# Shaping a nanobody against hemerythrin

The target is a hemerythrin from a bilaterian animal, possibly one domain of it: MGKHAIPEPYKWNDSFQVFYDSIDKQHQGLFDGVFAVEKAPGDGGKLAALVKIVGDHFSAEEAMMTAKNYPAFSDHKAKHDEFLGTIKGLSAPVDGKTVDFAKDWLVNHIKEIDFGYKGKL

The starting binder is a 123-residue nanobody: QVKLEESGGGSVQAGGSLRLSCAASGHTSKYTHMGWFRQVPGKEREGVARILTAINKTWYADSVRDRFTISQDNAKNTVYLQMNSLKLEDTAIYYCTLAYFSGSFRNQDWSVWGQGTQVTVSS

The target site is mostly helical. It includes charged residues (Asp75, Lys79, Glu82, Lys97, Asp100, Asp104), aromatic rings (Phe101, Trp105, His109) and the nearby N-terminal loop. Numbering runs sequentially along each chain, not by an antibody scheme.

All structures here are computed, so every effect on binding is a prediction rather than a measurement. Each mutant is made from, and compared with, the baseline: the best design so far.

## 1. Positions 30 and 106

The starting binder has no reliable placement on the target, so its contacts are unknown. Does changing its lysine 30 to proline (CDR1) and arginine 106 to isoleucine (CDR3) tighten predicted binding?

No, predicted binding is weaker. The placement stays uncertain, so contacts offer no explanation, and neither change can be singled out.

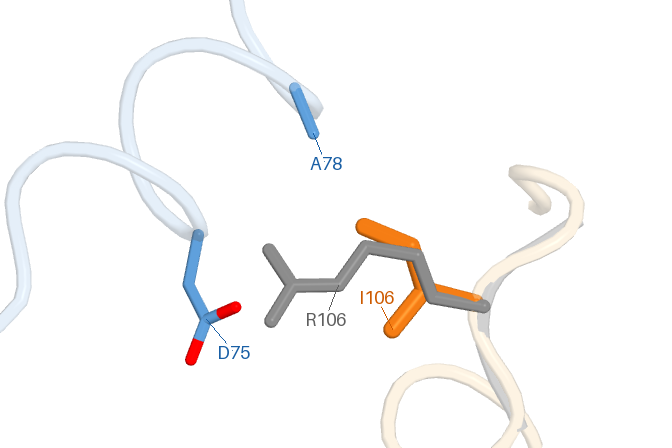
Arginine 106 to isoleucine near target Asp75 and Ala78, with the old binder laid onto the new pose (old side chain gray, new orange, target blue). In every panel, a dashed line is a polar contact in that particular model; only those that persist from model to model count as bonds in the text.

## 2. Position 102

Binder Ser102, in CDR3, likewise has no dependable contacts. Does serine 102 to glutamine affect modeled binding?

It seems to: predicted binding improves, and this becomes the baseline. A credible pose emerges, with Gln102 lying against target Lys79 and Trp105 and hydrogen-bonding to Trp105 and the Lys79 backbone. The longer amide side chain probably reaches partners that serine cannot.

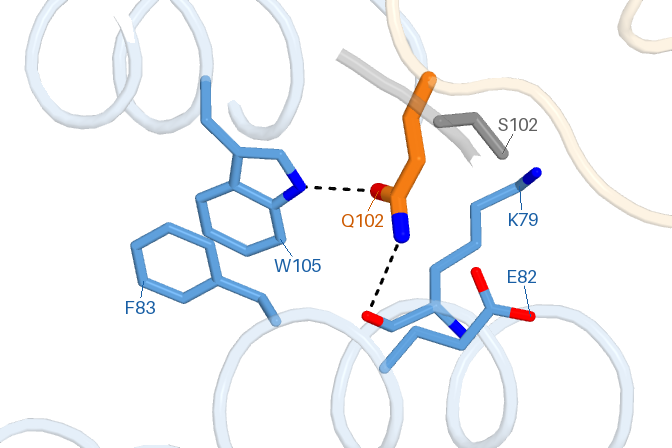
Serine 102 to glutamine, with target Lys79, Glu82, Phe83 and Trp105.

## 3. Position 101

Binder Phe101, in CDR3, rests on target Asn108, His109 and Ile113. Is phenylalanine 101 to proline tolerated without loss of predicted affinity?

No, predicted affinity falls, and the pose becomes uncertain. This baseline may depend on the ring's broad contact to hold its position.

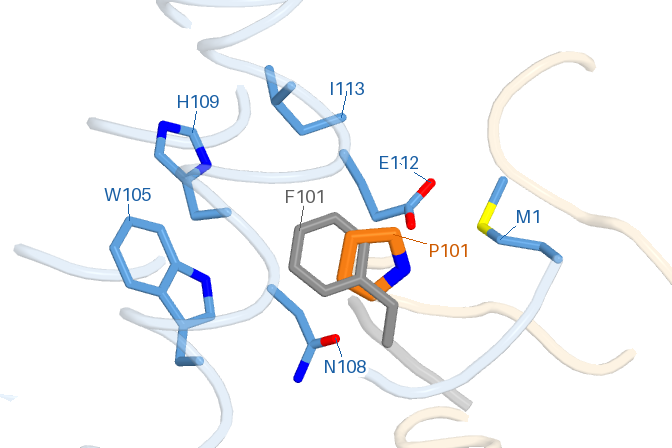
Phenylalanine 101 to proline, with target Met1, Trp105, Asn108, His109, Glu112 and Ile113.

## 4. Position 54

Binder Ala54, in CDR2, only grazes target Lys97 and Phe101. Does alanine 54 to valine compromise modeled binding?

No, predicted binding is about the same, and alanine stays. Valine sits more fully against both residues, but the extra contact apparently adds little.

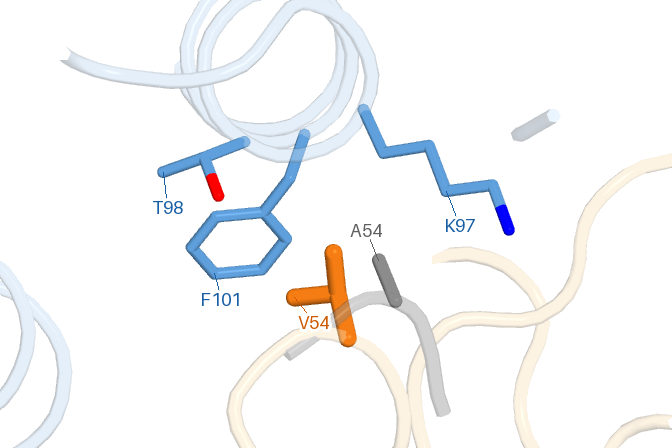
Alanine 54 to valine, with target Lys97, Thr98 and Phe101.

## 5. Position 52

Binder Leu52, in CDR2, leans on target Phe101. Is the leucine 52 to valine mutant predicted to bind more tightly than the baseline?

No, predicted binding is far weaker, and no reliable pose remains. Valine is also hydrophobic, but may be too short to meet the ring.

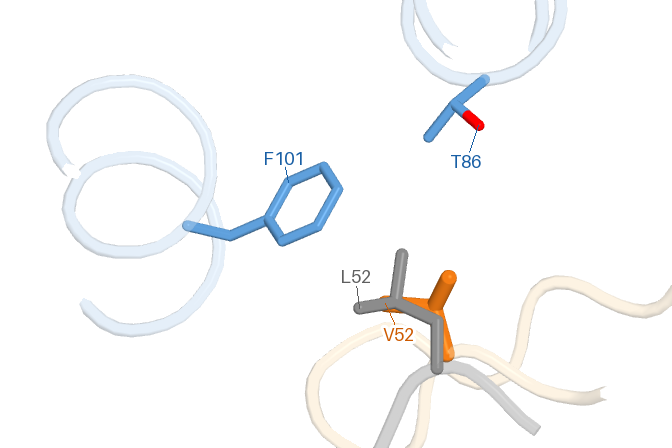
Leucine 52 to valine, with target Thr86 and Phe101.

## 6. Positions 101 and 102

Binder Phe101 contacts target Asn108, His109 and Ile113, while Gln102 hydrogen-bonds to target Lys79 and Trp105. Do phenylalanine 101 to serine and glutamine 102 to methionine together affect modeled binding?

They seem to: predicted binding weakens sharply, and the placement becomes unreliable. Serine lacks the ring and methionine lacks the amide, so either loss, or both, could be responsible.

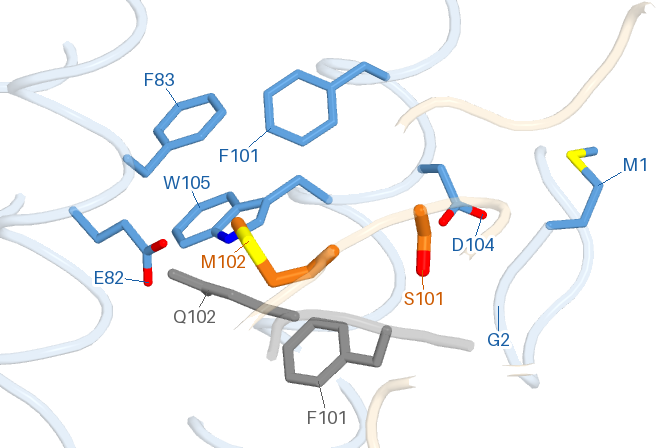
Phenylalanine 101 to serine and glutamine 102 to methionine, with target Met1, Gly2, Glu82, Phe83, Phe101, Asp104 and Trp105.

## 7. Position 101

Binder Phe101 still lies against target Asn108, His109 and Ile113. Is phenylalanine 101 to leucine tolerated without loss of predicted affinity?

No, predicted affinity drops, and the pose is again uncertain. Hydrophobicity alone seems insufficient in this baseline, where the ring's size or flatness may matter.

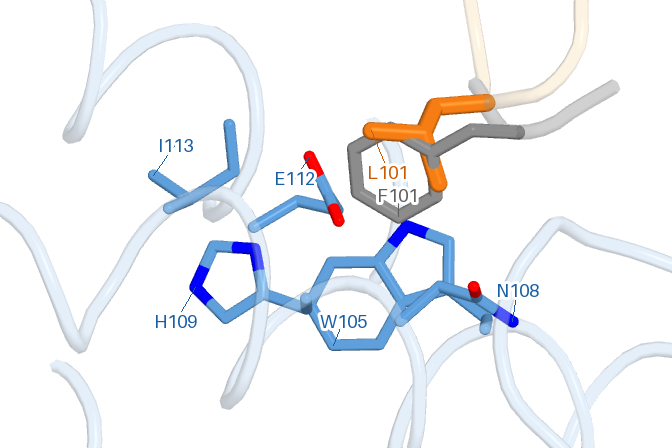
Phenylalanine 101 to leucine, with target Trp105, Asn108, His109, Glu112 and Ile113.

## 8. Positions 30 and 32

In CDR1, binder Lys30 brushes target Met1 and Gly2, and Thr32 touches Met1. Do lysine 30 to arginine and threonine 32 to tyrosine compromise modeled binding?

They don't; predicted binding strengthens, and both enter the baseline. Arg30 meets target Ile6, and Tyr32 spreads over target Asp100, Phe101 and Asp104. Elsewhere, binder Ala54 and Ile55 gain contact with target Lys97 and Leu90, while binder Lys57 and Arg106 leave target Thr86 and Asp75. CDR1 may now grip the helix better, though the two changes cannot be separated here.

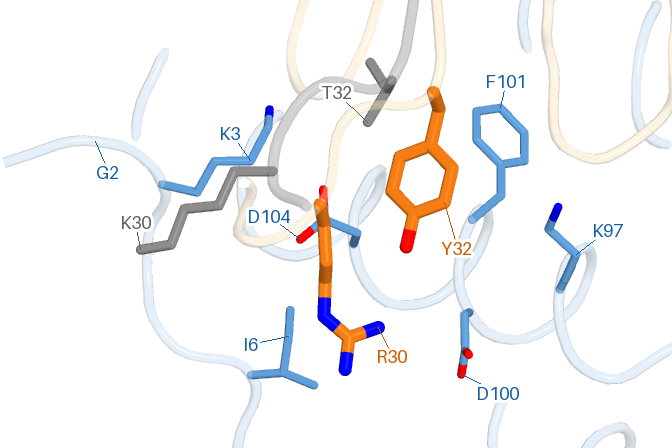
Lysine 30 to arginine and threonine 32 to tyrosine, with target Gly2, Lys3, Ile6, Lys97, Asp100, Phe101 and Asp104.

## 9. Position 59

Binder Trp59, in CDR2, rests against target Glu82. Is the tryptophan 59 to tyrosine mutant predicted to bind more tightly?

No, predicted binding is weaker. Tyrosine still touches Glu82, but binder Ala54 loses target Lys97. Binder Arg106 also moves away from the like-charged target Lys79, which should help, so the contacts explain little. The larger ring may simply seat CDR2 better.

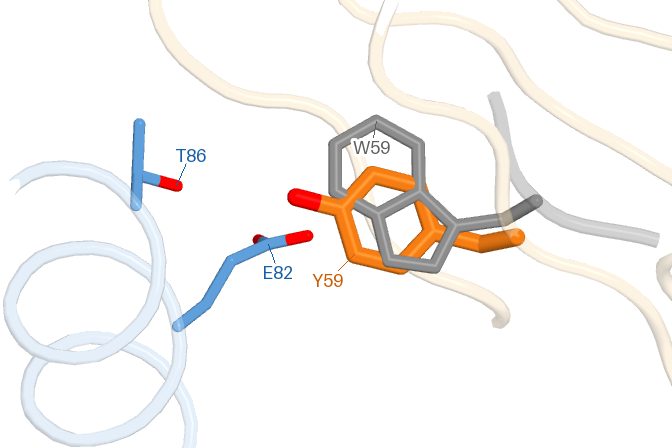
Tryptophan 59 to tyrosine, with target Glu82 and Thr86.

## 10. Positions 52 and 109

Binder Leu52 touches target Phe101, and Asp109, in CDR3, forms a salt bridge with target Lys79. Do leucine 52 to methionine and aspartate 109 to tryptophan affect modeled binding?

They seem to: predicted binding weakens greatly. Met52 keeps the Phe101 contact and adds target Thr86, while Trp109 lies against Lys79 with no charge to pair with it. The lost bridge, added bulk or methionine's flexibility could each contribute.

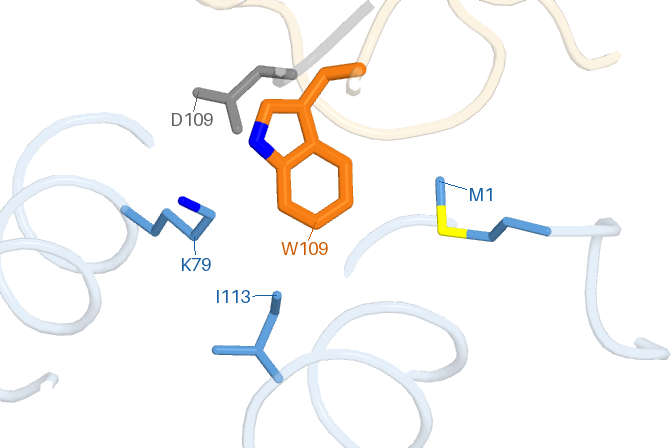
Aspartate 109 to tryptophan, with target Met1, Lys79 and Ile113.

## 11. Position 32

Binder Tyr32 covers target Asp100, Phe101 and Asp104. Is tyrosine 32 to alanine tolerated without loss of predicted affinity?

No, predicted affinity falls steeply. Alanine makes no lasting contact, and binder Arg30 slips off target Ile6. This single change suggests that the tyrosine anchors CDR1.

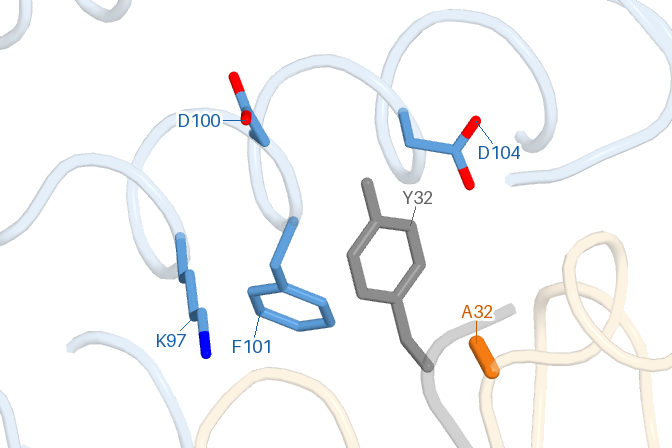
Tyrosine 32 to alanine, with target Lys97, Asp100, Phe101 and Asp104.

## 12. Position 101

Binder Phe101 now contacts target Trp105, Asn108, His109 and Glu112. Does phenylalanine 101 to tyrosine compromise modeled binding?

No, predicted binding is essentially unchanged, and phenylalanine stays. Tyrosine hydrogen-bonds to His109 and trades Glu112 for target Lys79 and Ile113. The new bond may merely repay the cost of taking the hydroxyl out of water.

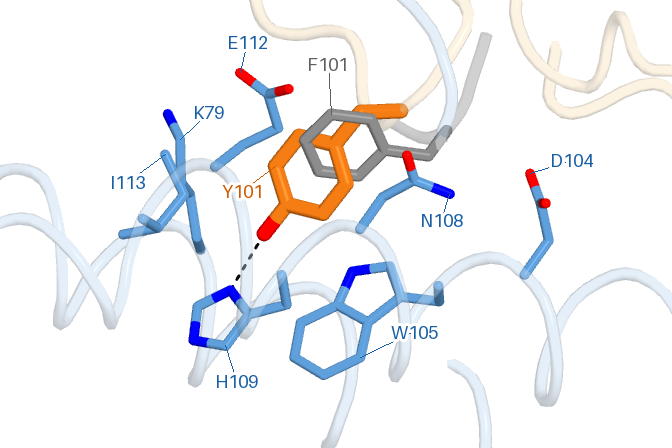
Phenylalanine 101 to tyrosine, with target Lys79, Asp104, Trp105, Asn108, His109, Glu112 and Ile113.

## 13. Position 29

Binder Ser29, in CDR1, has no consistent target contact. Is the serine 29 to isoleucine mutant predicted to bind more tightly?

No, predicted binding is weaker. Isoleucine finds no steady partner either, but its neighbors shift. Binder Tyr31 gains a hydrogen bond to target Asp100, while Arg30 loses target Ile6 and Tyr32 loses target Phe101 and Asp104. The bulkier residue probably reshapes the loop.

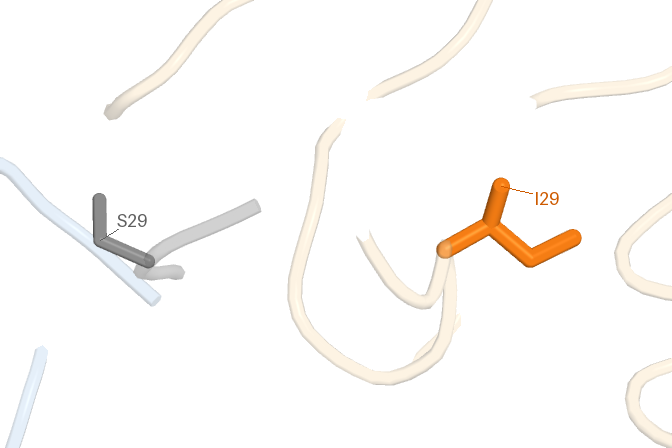
Serine 29 to isoleucine, with the old binder laid onto the new pose and no target residue close enough to draw.

## 14. Position 55

Binder Ile55, in CDR2, touches target Leu90 and Thr98. Does isoleucine 55 to valine affect modeled binding?

It seems to: predicted binding improves, and valine joins the baseline. It keeps Thr98 and exchanges Leu90 for target Thr86, while binder Asp109 loses its salt bridge to target Lys79. These contacts do not clearly explain the gain, though a smaller side chain may fit more easily.

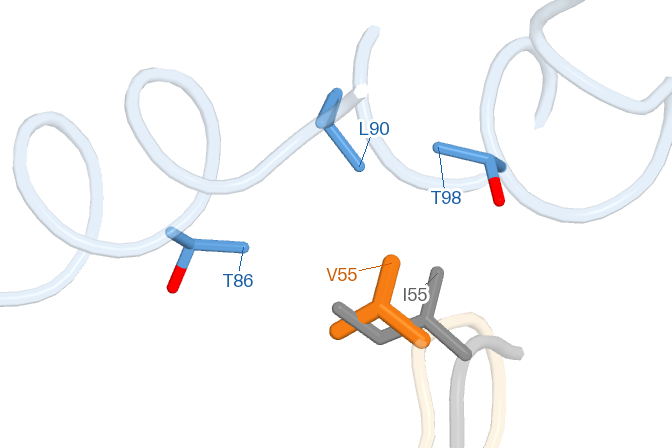
Isoleucine 55 to valine, with target Thr86, Leu90 and Thr98.

## 15. Position 100

Binder Tyr100, in CDR3, touches target Gly2 and Lys3 and hydrogen-bonds to target Asp104 and Asn108. Is tyrosine 100 to phenylalanine tolerated without loss of predicted affinity?

No, predicted affinity declines. Phenylalanine only skims Asp104, and binder Tyr32 also loses its hydrogen bond to that residue. The missing hydroxyl probably organizes this polar patch.

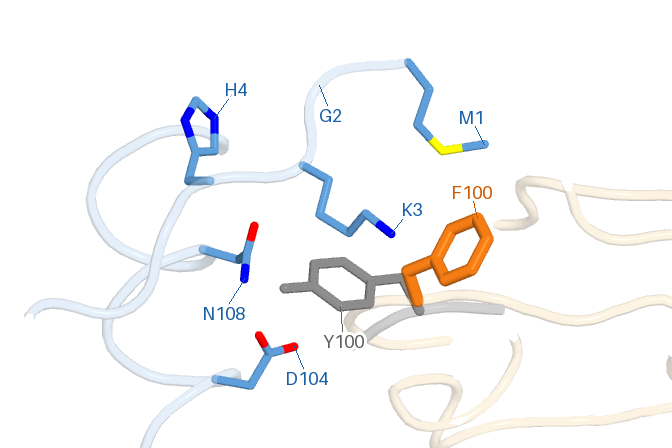
Tyrosine 100 to phenylalanine, with target Met1, Gly2, Lys3, His4, Asp104 and Asn108.

## 16. Position 101

Binder Phe101 lies against target Trp105, Asn108, His109 and Glu112. Does phenylalanine 101 to proline compromise modeled binding in this baseline?

It doesn't; predicted binding strengthens, and proline is kept. Pro101 nestles against target Phe101, Asp104, Trp105 and Asn108. Binder Gln102 gains hydrogen bonds to target His109 and the Trp105 backbone, while Val55 leaves target Thr86.

The same change lowers predicted affinity in mutant 3, before Arg30, Tyr32 and Val55 are present. With the binder anchored elsewhere, the aromatic ring may be dispensable, letting a compact, rigid proline position Gln102.

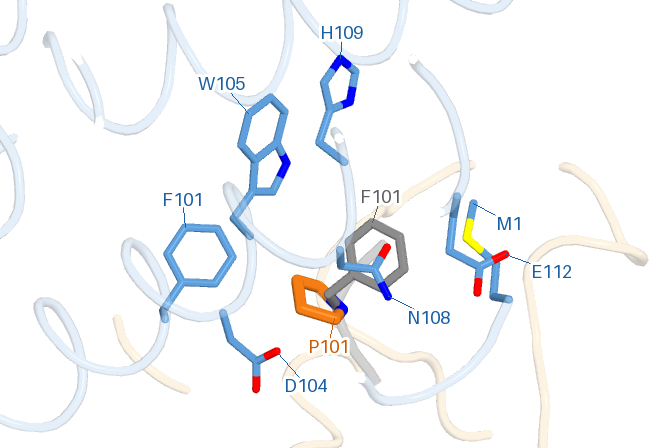
Phenylalanine 101 to proline, with target Met1, Phe101, Asp104, Trp105, Asn108, His109 and Glu112.

## The resulting design

Mutant 16 is the best overall, carrying Arg30, Tyr32, Val55, Pro101 and Gln102. It has a confidently modeled interface and is predicted to bind far better than the starting nanobody.

Its sequence is: QVKLEESGGGSVQAGGSLRLSCAASGHTSRYYHMGWFRQVPGKEREGVARILTAVNKTWYADSVRDRFTISQDNAKNTVYLQMNSLKLEDTAIYYCTLAYPQGSFRNQDWSVWGQGTQVTVSS

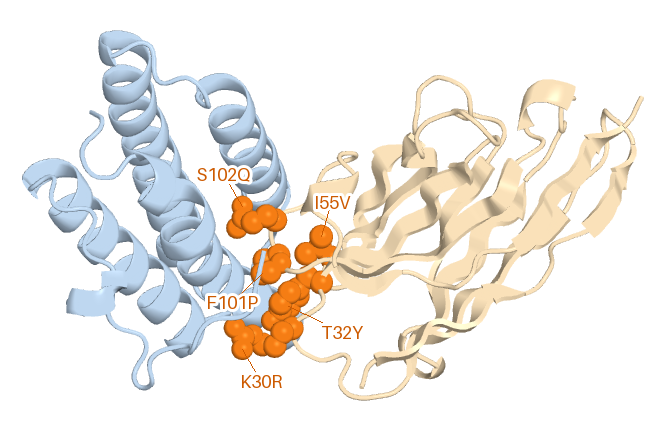
The whole final complex, with the target pale blue, the binder pale orange and side chains that differ from the start as orange spheres.

## What this target wants

The predictions favor a binder centered on the target helix running from Asp100 to His109. In CDR1, they favor tyrosine at 32, covering target Phe101 and hydrogen-bonding to Asp104 and the Asp100 backbone. Arg30, never tested alone, adds a salt bridge to target Asp104.

In CDR3, they favor glutamine at 102, whose amide suits target Trp105 and His109. Tyrosine is preferred at 100, although in the final model it contacts only the target's N-terminus. Position 101 depends on context: an aromatic ring serves earlier baselines, and proline is favored only with Arg30, Tyr32 and Val55 in place.

In CDR2, the models prefer leucine at 52 against target Phe101, a small valine at 55 against Thr98, and tryptophan at 59 against Glu82. Binder Arg50, Arg106 and Asp109 form salt bridges with target Glu82, Asp75 and Lys79 respectively, though their individual worth is untested.

The predictions argue against shrinking binder residues 32, 52 or 59, removing the Tyr100 hydroxyl, or placing a bulky hydrophobic residue at 29. Extra contact alone, as with Val54 or Tyr101, brings no clear predicted gain.